# Shaping a minibinder for a ribosomal RNA methyltransferase

A histidine on a helix, just before a proline-rich loop, is the landmark of this site on the 16S rRNA (adenine(1408)-N(1))-methyltransferase from Actinomycetes. The binder is a 73-residue miniprotein. All structures and binding outcomes here are computed, not measured.

Target sequence: MRRVTGKQVVDLTAEQFTELRAQYTSVLLDVGTGDGKHPLHLARKHPDQLVIGLDAAPDNFRKTAGKAAAKPAKGGLANLVYLWHAAEALPPELRDIDELHVLMPWGSLLRGVLDTEGAMLRQLAACCRPGADFLVTLNLHAWRPPVPEVGETAEPTPESATEVLAKAYATAGWQLEAAAYLTPEEIAELSTSWTRRLNSSRDQLDVLALRGKIA

Starting binder: MRQKVKDYIDKFLKEEFDLKPSDYNLYSYKEGDEILVKAIIKNPSKGSASAFMFVFRFDKDKPKAIEIEPNRR

Modelled complex:
């Protein structure tokens, strides 16, 4: 697998990945990790978990990946790995994931988690252990004026997610258990870049969280 | 769109993210008594946050909220 360690890309072999994951109680995958700050935050908070940030655009997380690959004395984290892969073409070595995050997706990743044919959902499920927990968060501004990014579907609500998205998810092996709006405090916990710029937007229903299990 | 609103957005994006006005397009929408402005980043790999959308809310000319969409693929 293409592991990013800052400016360098090194091969993480199947054997090396097996040895690495054996040191931890569980494995979390953040698909479409962007700037990589979410998995960095989780790896610091949960030293017993292996945390993997994955994105097709490594330049966005390269700085954070360099911090992770540093020596422990310089703030490096042995339980944090960044991978350069597309969600549509996950490496076969990436297996038995216990927790799956798809946070604030955009572009092809966003369309993939909304697609009722479920091709991306099946690929993501294939890397997960049976009974893995998932979290998908949707920025609802993707549906809203001006210039909505998504025009093909109505803006999801907790009710429409449970009625429409849950059916598509189930065909791909995703059991949707909860759909709810996030509070500003919950948003802050998931995206440090987001909340650092958000000032006093109280009672906004801007992020929908989809939670459940992968069969 | 009011010049004070644009000036606030341009200053914020320059100071916080090192983005110039040529790096984004602004789209405004009136939502009741509020003005919502989306800044859509032309190249999502630009700036320090690797973001491609900012959402600003104003009560007339007074800023109320700023939201950021991280670049994810």
């Amino acid at each position: 697998m293409r592991r990013v360690t800052g400016k360098q890309v090194v091969d993480l072999t199947a054997e090396q990945f097996t040895e690495l994951r054996a040191q931890y109680t569980s494995v979390l995958l953040d698909v479409g990790t962007g700037d990589g700050k979410h998995p960095l935050h989780l790896a610091r908070k949960h030293p017993d978990q292996l945390v993997i940030g994955l994105d097709a655009a490594p330049d966005n997380f390269r700085k954070t990946a360099g911090k992770a690959a540093a020596k422990p004395a310089k703030g490096g984290l042995a339980n944090l790995v960044y991978l350069w892969h597309a969600a549509e073409a996950l490496p076969p070595e990436l297996r038995d994931i216990d927790e799956l995050h798809v946070l604030m997706p955009w572009g092809s990743l966003l369309r993939g988690v909304l697609d009722t044919e479920g091709a991306m959902l099946r690929q993501l499920a294939a890397c997960c252990r049976p009974g893995a927990d998932f979290l998908v968060t949707l920025n609802l501004h993707a549906w809203r004026p001006p210039v909505p990014e998504v025009g093909e579907t109505a803006e999801p609500t907790p009710e429409s997610a449970t009625e429409v998205l849950a059916k598509a998810y189930a065909t791909a092996g995703w059991q949707l258990e909860a759909a709810a709006y996030l509070t500003p405090e919950e948003i802050a916990e998931l995206s440090t870049s987001w909340t650092r710029r958000l000032n006093s937007s109280r009672d906004q229903l801007d992020v929908l969280a989809l939670r459940g299990k992968i069969a | 769109m009011r010049q004070k609103v644009k000036d606030y957005i341009d200053k914020f994006l320059k100071e916080e993210f090192d983005l110039k006005p040529s790096d984004y397009n602004l789209y405004s929408y009136k939502e009741g008594d509020e003005i919502l402005v989306k800044a859509i980043i032309k190249n999502p790999s630009k700036g320090s946050a690797s973001a491609f959308m900012f959402v600003f809310r104003f009560d007339k000319d007074k800023p109320k909220a700023i939201e950021i969409e991280p670049n994810r693929r």

At the start, binder Val55 and Glu67 meet that histidine, target His141. Binder Tyr27, Tyr29, Leu36 and Lys38 gather around the target loop from Arg144 to Val147, while binder Arg72 reaches target Asp30. Each step makes substitutions in the working design, the best binder so far, and is compared with it.

## Step 1

How does Tyr27 to Lys affect recognition of the target?

Result: Predicted recognition suffers greatly, so Tyr27 stays. On the binder's first strand, its ring rests against target Pro146 and Val147, whereas the lysine variant cannot be placed reliably. Aromatic rings stack well on proline, and a flexible, charged chain probably cannot supply that surface.

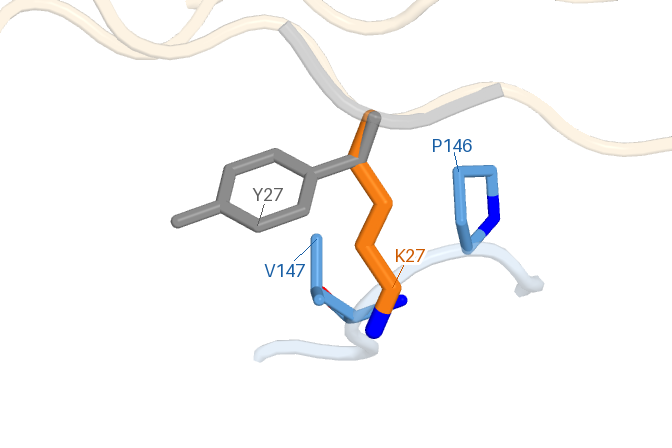
Tyr27 to Lys, overlaid on the earlier pose by target Pro146 and Val147, with the old side chain gray, the new orange and target residues blue. These views use one predicted model apiece and draw its polar contacts as dashes; the text counts only contacts that most of the models share.

## Step 2

Is Arg72 to Leu beneficial, detrimental or neutral?

Result: Detrimental in the prediction, and not kept. From the binder's terminal loop, arginine forms a salt bridge with target Asp30 and hydrogen bonds to the backbone of target Gly32 and Leu103. Leucine's side chain can do neither, which may explain why the variant's placement is uncertain.

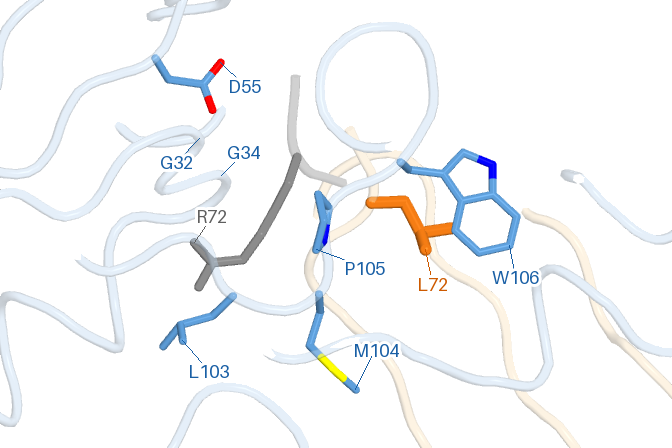
Arg72 to Leu near target Gly32, Leu103 and Met104.

## Step 3

How do Leu36 to Glu and Lys38 to Arg look for binding?

Result: Very poor; predicted binding deteriorates sharply, and both are dropped. The original second-strand residues touch target Pro146, and Lys38 hydrogen bonds to the backbone of target His141, Arg144 and Pro146. No dependable complex emerges. Either a charge beside proline or a bulkier donor could be responsible.

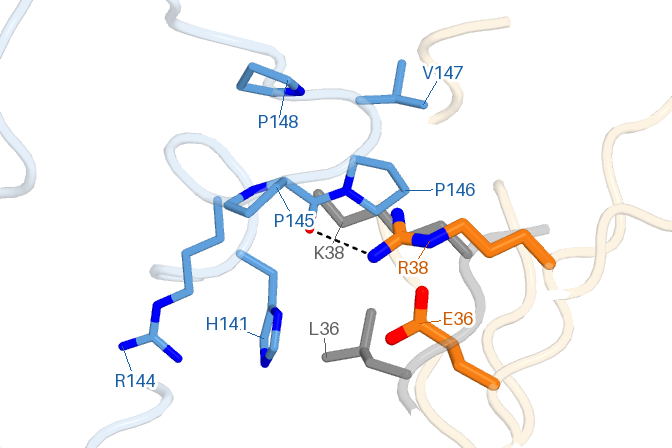
Leu36 to Glu and Lys38 to Arg by target His141, Arg144 and Pro146.

## Step 4

What does Arg72 to Asp do to recognition?

Result: Modelled recognition suffers badly, so arginine remains. The variant has no trustworthy binding position. Aspartate cannot donate arginine's hydrogen bonds, and its negative charge would probably repel the former salt-bridge partner, target Asp30.

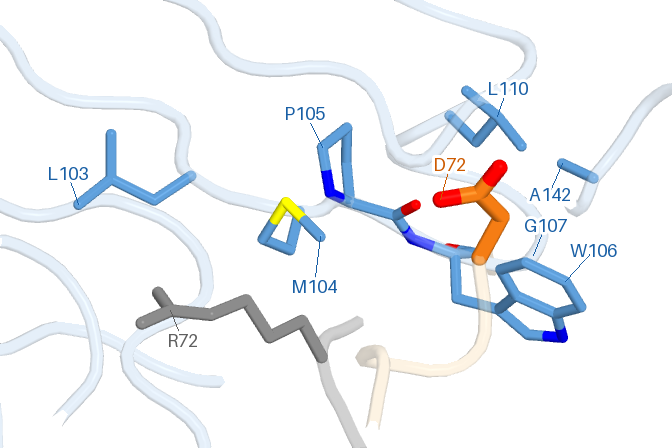
Arg72 to Asp, overlaid on the earlier pose near target Leu103, Met104 and Trp106.

## Step 5

Which label fits Asn71 to Gln: beneficial, detrimental or neutral?

Result: Strongly detrimental, as computed, and not kept. This loop asparagine only grazes target Gly34 and Asn60, yet lengthening it by one carbon leaves the binder without a reliable placement. The contacts do not explain the loss.

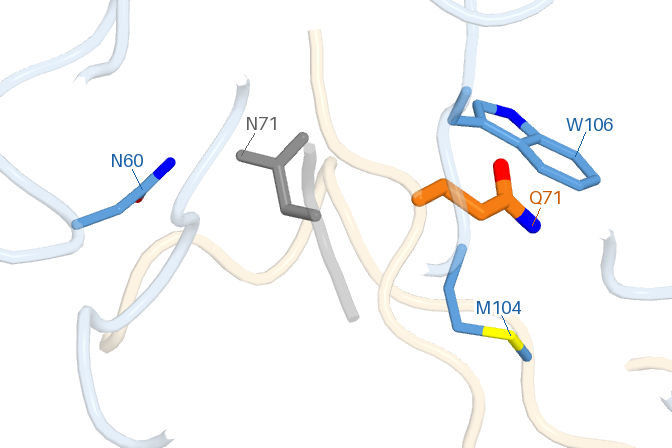
Asn71 to Gln, overlaid on the earlier pose near target Asn60, Met104 and Trp106.

## Step 6

How does binding look with Phe17 to Asp and Ser50 to Asn?

Result: Unremarkable, with predicted binding about the same. Position 17, on the binder's first helix, makes no lasting target contact in either form. Loop residue Ser50 brushes target Asp35 and Asn60, and asparagine settles against Asp35, apparently adding little. Neither substitution is kept.

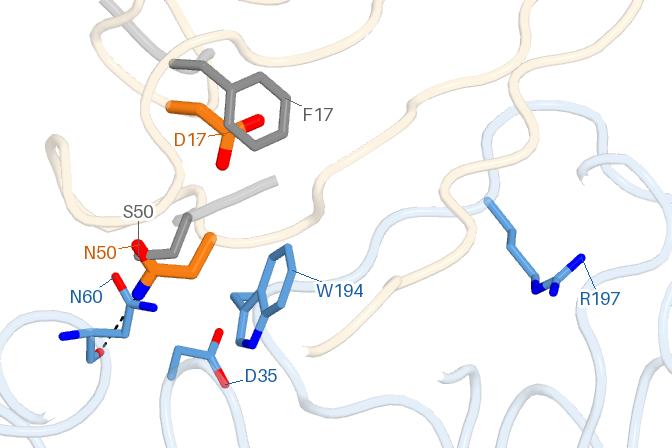
Phe17 to Asp and Ser50 to Asn, with target Asp35, Asn60, Trp194 and Arg197.

## Step 7

How do Phe17 to Tyr and Ile68 to Gln affect recognition?

Result: Predicted recognition looks essentially the same. Position 17 again has no steady partner. On the fourth strand, Gln68 lies against target Trp194, which isoleucine only skimmed. Closer contact brings no evident benefit, and the working design is unchanged.

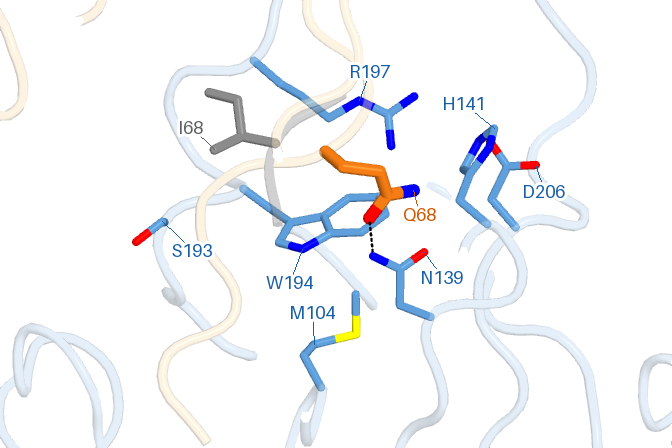
Ile68 to Gln near target Ser193 and Trp194.

## Step 8

Is Glu67 to Gln beneficial, detrimental or neutral?

Result: Detrimental in the model, so Glu67 stays. This fourth-strand glutamate hydrogen bonds to target His141 but sits near the like charge of target Asp206. Neutralising it might seem helpful, yet the complex becomes uncertain. The carboxylate may be the better partner for histidine.

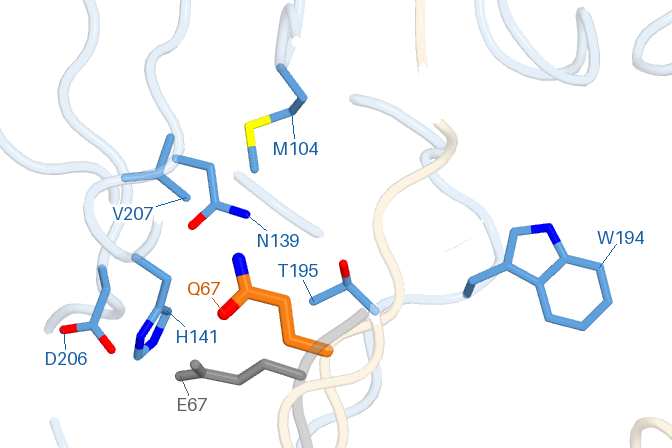
Glu67 to Gln near target His141 and Asp206.

## Step 9

How do Lys38 to Gln and Asn71 to Ile look for binding?

Result: Poor; expected binding deteriorates, and neither is kept. No convincing arrangement is found. Glutamine removes the charged group that bonds to the target backbone around Arg144, a plausible cost, but replacing the lightly touching Asn71 could also contribute.

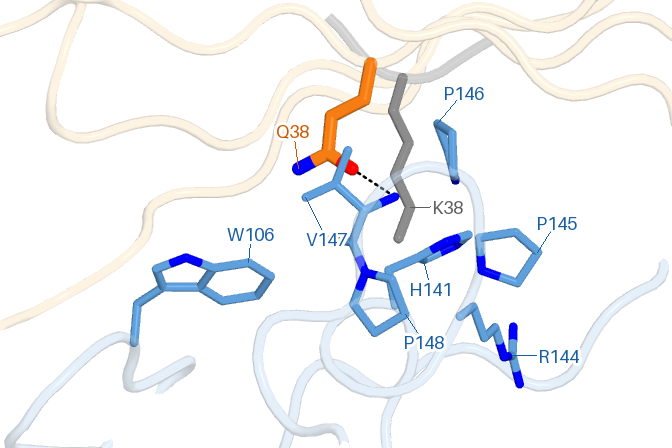
Lys38 to Gln by target His141, Arg144 and Pro146.

## Step 10

What do Ile66 to Asp and Arg73 to Tyr do to recognition?

Result: Computed recognition is about the same, and neither is adopted. The binder shifts. Fourth-strand position 66 trades glancing contact with target Arg197 and Leu198 for packing against Ser200, while the binder's last residue leaves target Ala57. Binder Arg57 gains a salt bridge to target Asp206, but binder Glu69 loses its hydrogen bond to target Asn139. Gains and losses may cancel.

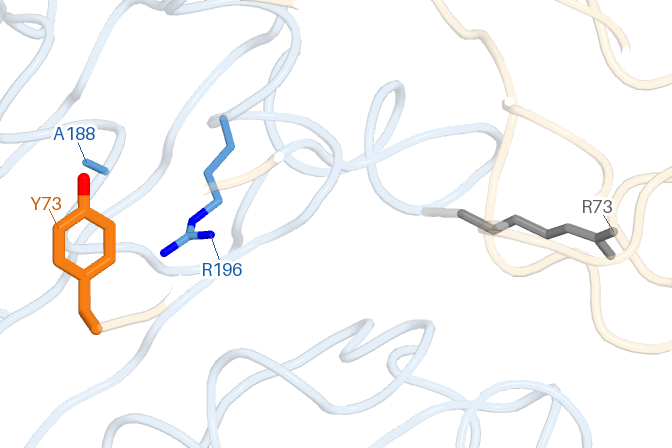
Arg73 to Tyr, with the old binder overlaid on the new pose, and target Ala188 and Arg196.

## Step 11

Are Arg57 to Tyr and Glu69 to Phe beneficial, detrimental or neutral?

Result: Strongly beneficial in the prediction, and both enter the working design. On the third strand, Arg57 sat near the like charge of target Arg144; tyrosine instead hydrogen bonds to target His141 and leans on Arg202. On the fourth, Phe69 exchanges glutamate's hydrogen bond to target Asn139 for packing among target Met104, Asn139, His141 and Val207. Relieving repulsion and filling a partly hydrophobic pocket could both help, but neither substitution is tested alone.

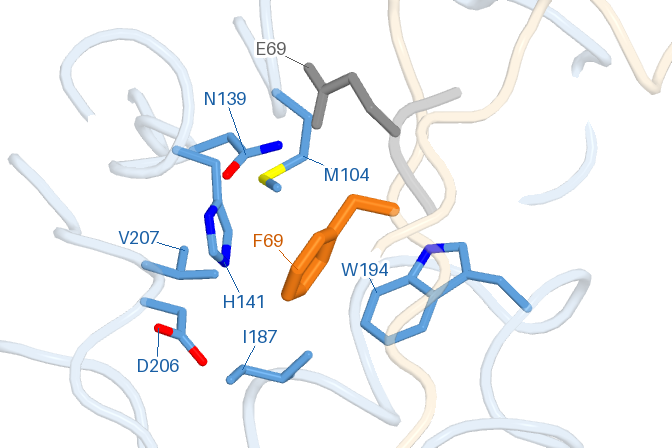
Glu69 to Phe among target Met104, Asn139, His141 and Val207.

## Step 12

How does binding look with Ala65 to Thr and Arg72 to Trp?

Result: Very poor; modelled binding falls steeply, and both are discarded. Fourth-strand position 65 makes only faint contact either way. Trp72 rests on target Gly34, losing the salt bridge to target Asp30 and backbone pairing with Met104 and Trp106. Given steps 2 and 4, losing arginine is the likelier cause.

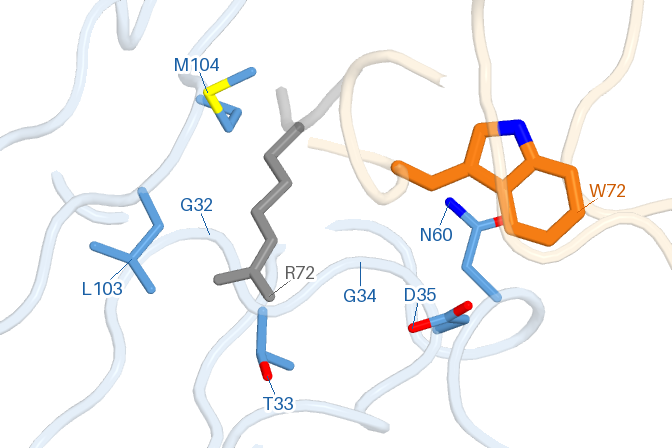
Arg72 to Trp near target Gly32, Gly34 and Met104.

## Step 13

How do Lys38 to Gln and Pro70 to Ala affect recognition?

Result: Predicted recognition suffers greatly, so neither is kept. Gln38 bonds to the backbone of target Val147 instead of His141, Arg144 and Pro146. On the fourth strand, Ala70 gains a backbone hydrogen bond with target Trp194 but loses proline's contact with target Met104. Binder Val55 and Tyr57 also lose interactions with target His141, suggesting that the pair disturbs the wider interface.

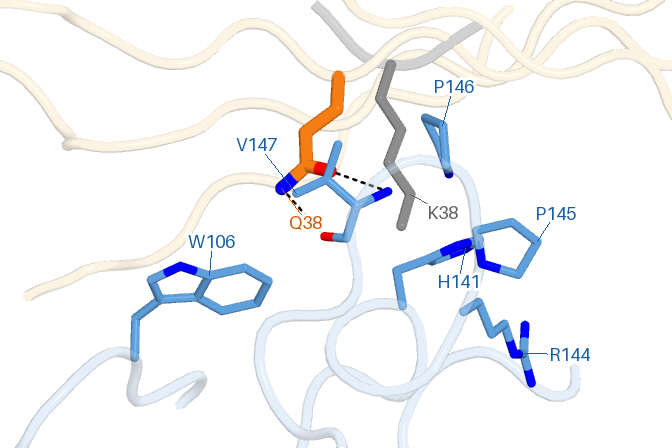
Lys38 to Gln near target His141, Pro146 and Val147.

## Step 14

Which label fits Asn71 to Met: beneficial, detrimental or neutral?

Result: Beneficial, as computed, and Met71 joins the working design. Asn71 by now lies against target Trp106, and methionine keeps that contact, while binder Phe69 adds one with target Asp206. A flexible, nonpolar chain probably suits the indole better than an amide does. Similarly sized but polar glutamine fared badly in step 5, though in an earlier design.

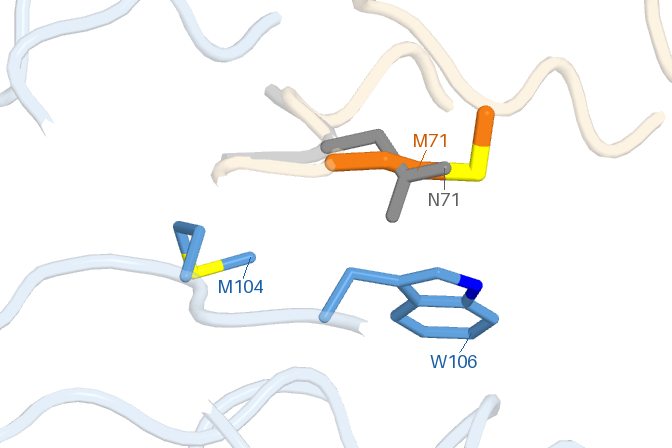
Asn71 to Met beside target Met104 and Trp106.

## Step 15

How do Glu67 to His and Phe69 to Ser look for binding?

Result: Very poor; predicted binding deteriorates sharply, and both are rejected. His67 still touches target Asp206 but loses hydrogen bonds to target His141 and Gln204 and a salt bridge with Arg202. Ser69 hydrogen bonds to target Asn139 in place of the ring's broad packing, and the binder shifts. Both losses plausibly matter.

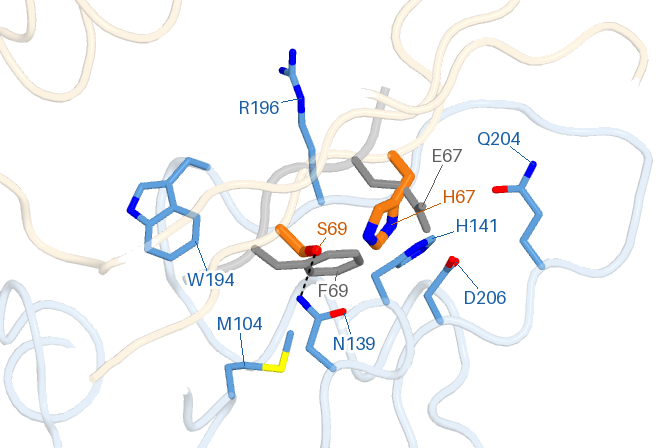
Glu67 to His and Phe69 to Ser near target Asn139, His141 and Asp206.

## Step 16

What do Lys64 to His and Arg72 to His do to recognition?

Result: Modelled recognition suffers, and neither is kept. Fourth-strand Lys64 pairs its backbone with target Leu198 and Asn199, which His64 merely brushes. His72 preserves hydrogen bonds to the target backbone but lacks the salt bridge to target Asp30. Altered strand pairing, the shorter and mostly neutral His72, or both may be responsible.

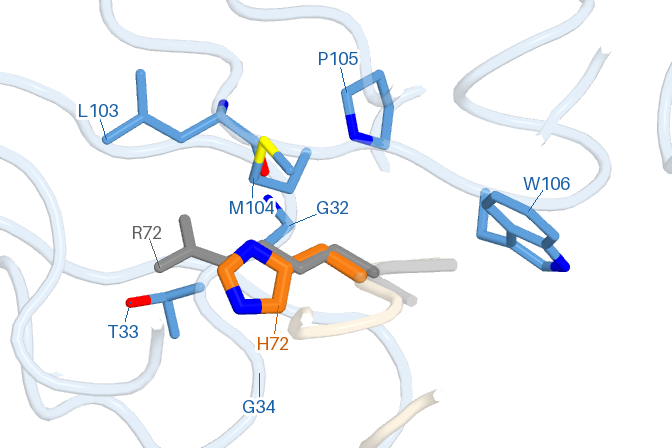
Arg72 to His near target Gly32, Leu103 and Trp106.

## Step 17

Are Lys64 to Gln and Ile66 to Glu beneficial, detrimental or neutral?

Result: Strongly detrimental in the prediction, so both are dropped. The original residues pair with the backbone of target Arg196, Leu198 and Asn199, and Ile66 nestles against target Leu198. The variant cannot be positioned with confidence. Losing a hydrophobic, strand-favoring isoleucine may loosen this edge, although the substitutions are not separated.

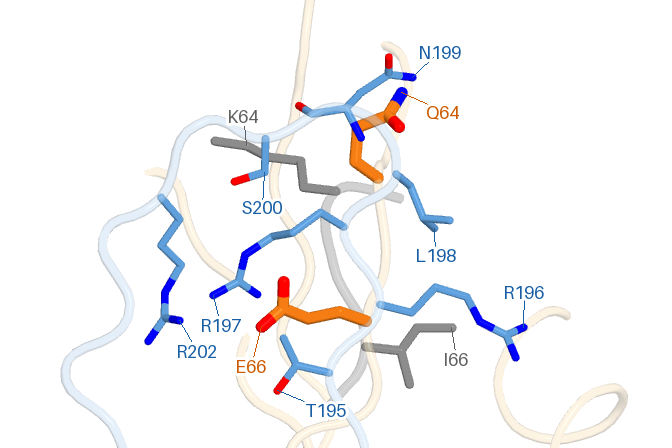
Lys64 to Gln and Ile66 to Glu, overlaid on the earlier pose by target Arg196, Leu198 and Asn199.

## What this target wants

The best design carries Arg57 to Tyr, Glu69 to Phe and Asn71 to Met. It is predicted to bind far better than the start, with a confidently modelled interface.

Final binder: MRQKVKDYIDKFLKEEFDLKPSDYNLYSYKEGDEILVKAIIKNPSKGSASAFMFVFYFDKDKPKAIEIFPMRR

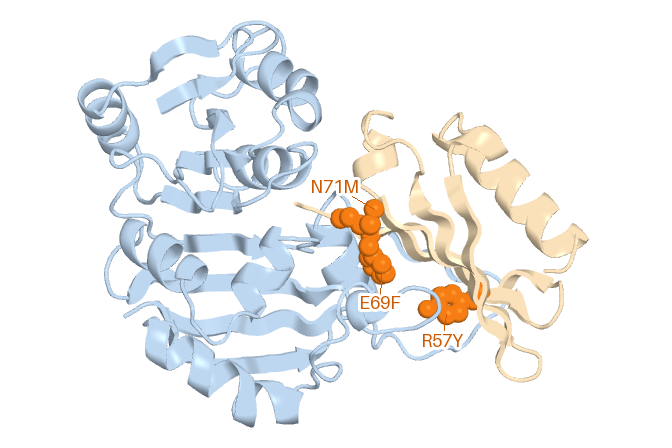
The final complex, with the target pale blue, the binder pale orange and the substituted side chains as orange spheres.

Around target His141, the predictions favor binder Tyr57 and Phe69 together, alongside a carboxylate at 67. They favor a flexible hydrophobic chain at 71 against target Trp106, and arginine at 72 to reach target Asp30. The proline-rich target loop appears best served by an aromatic ring at 27 and lysine at 38, while binder Lys64, Ile66 and Ile68 pair with the target backbone between Trp194 and Asn199.

The predictions argue against replacing Arg72, putting lysine at 27 or glutamine at 67 or 71, and disturbing the strand pairing. Position 17 lies away from the interface, and the paired substitutions involving 50, 68 and 73 make little difference.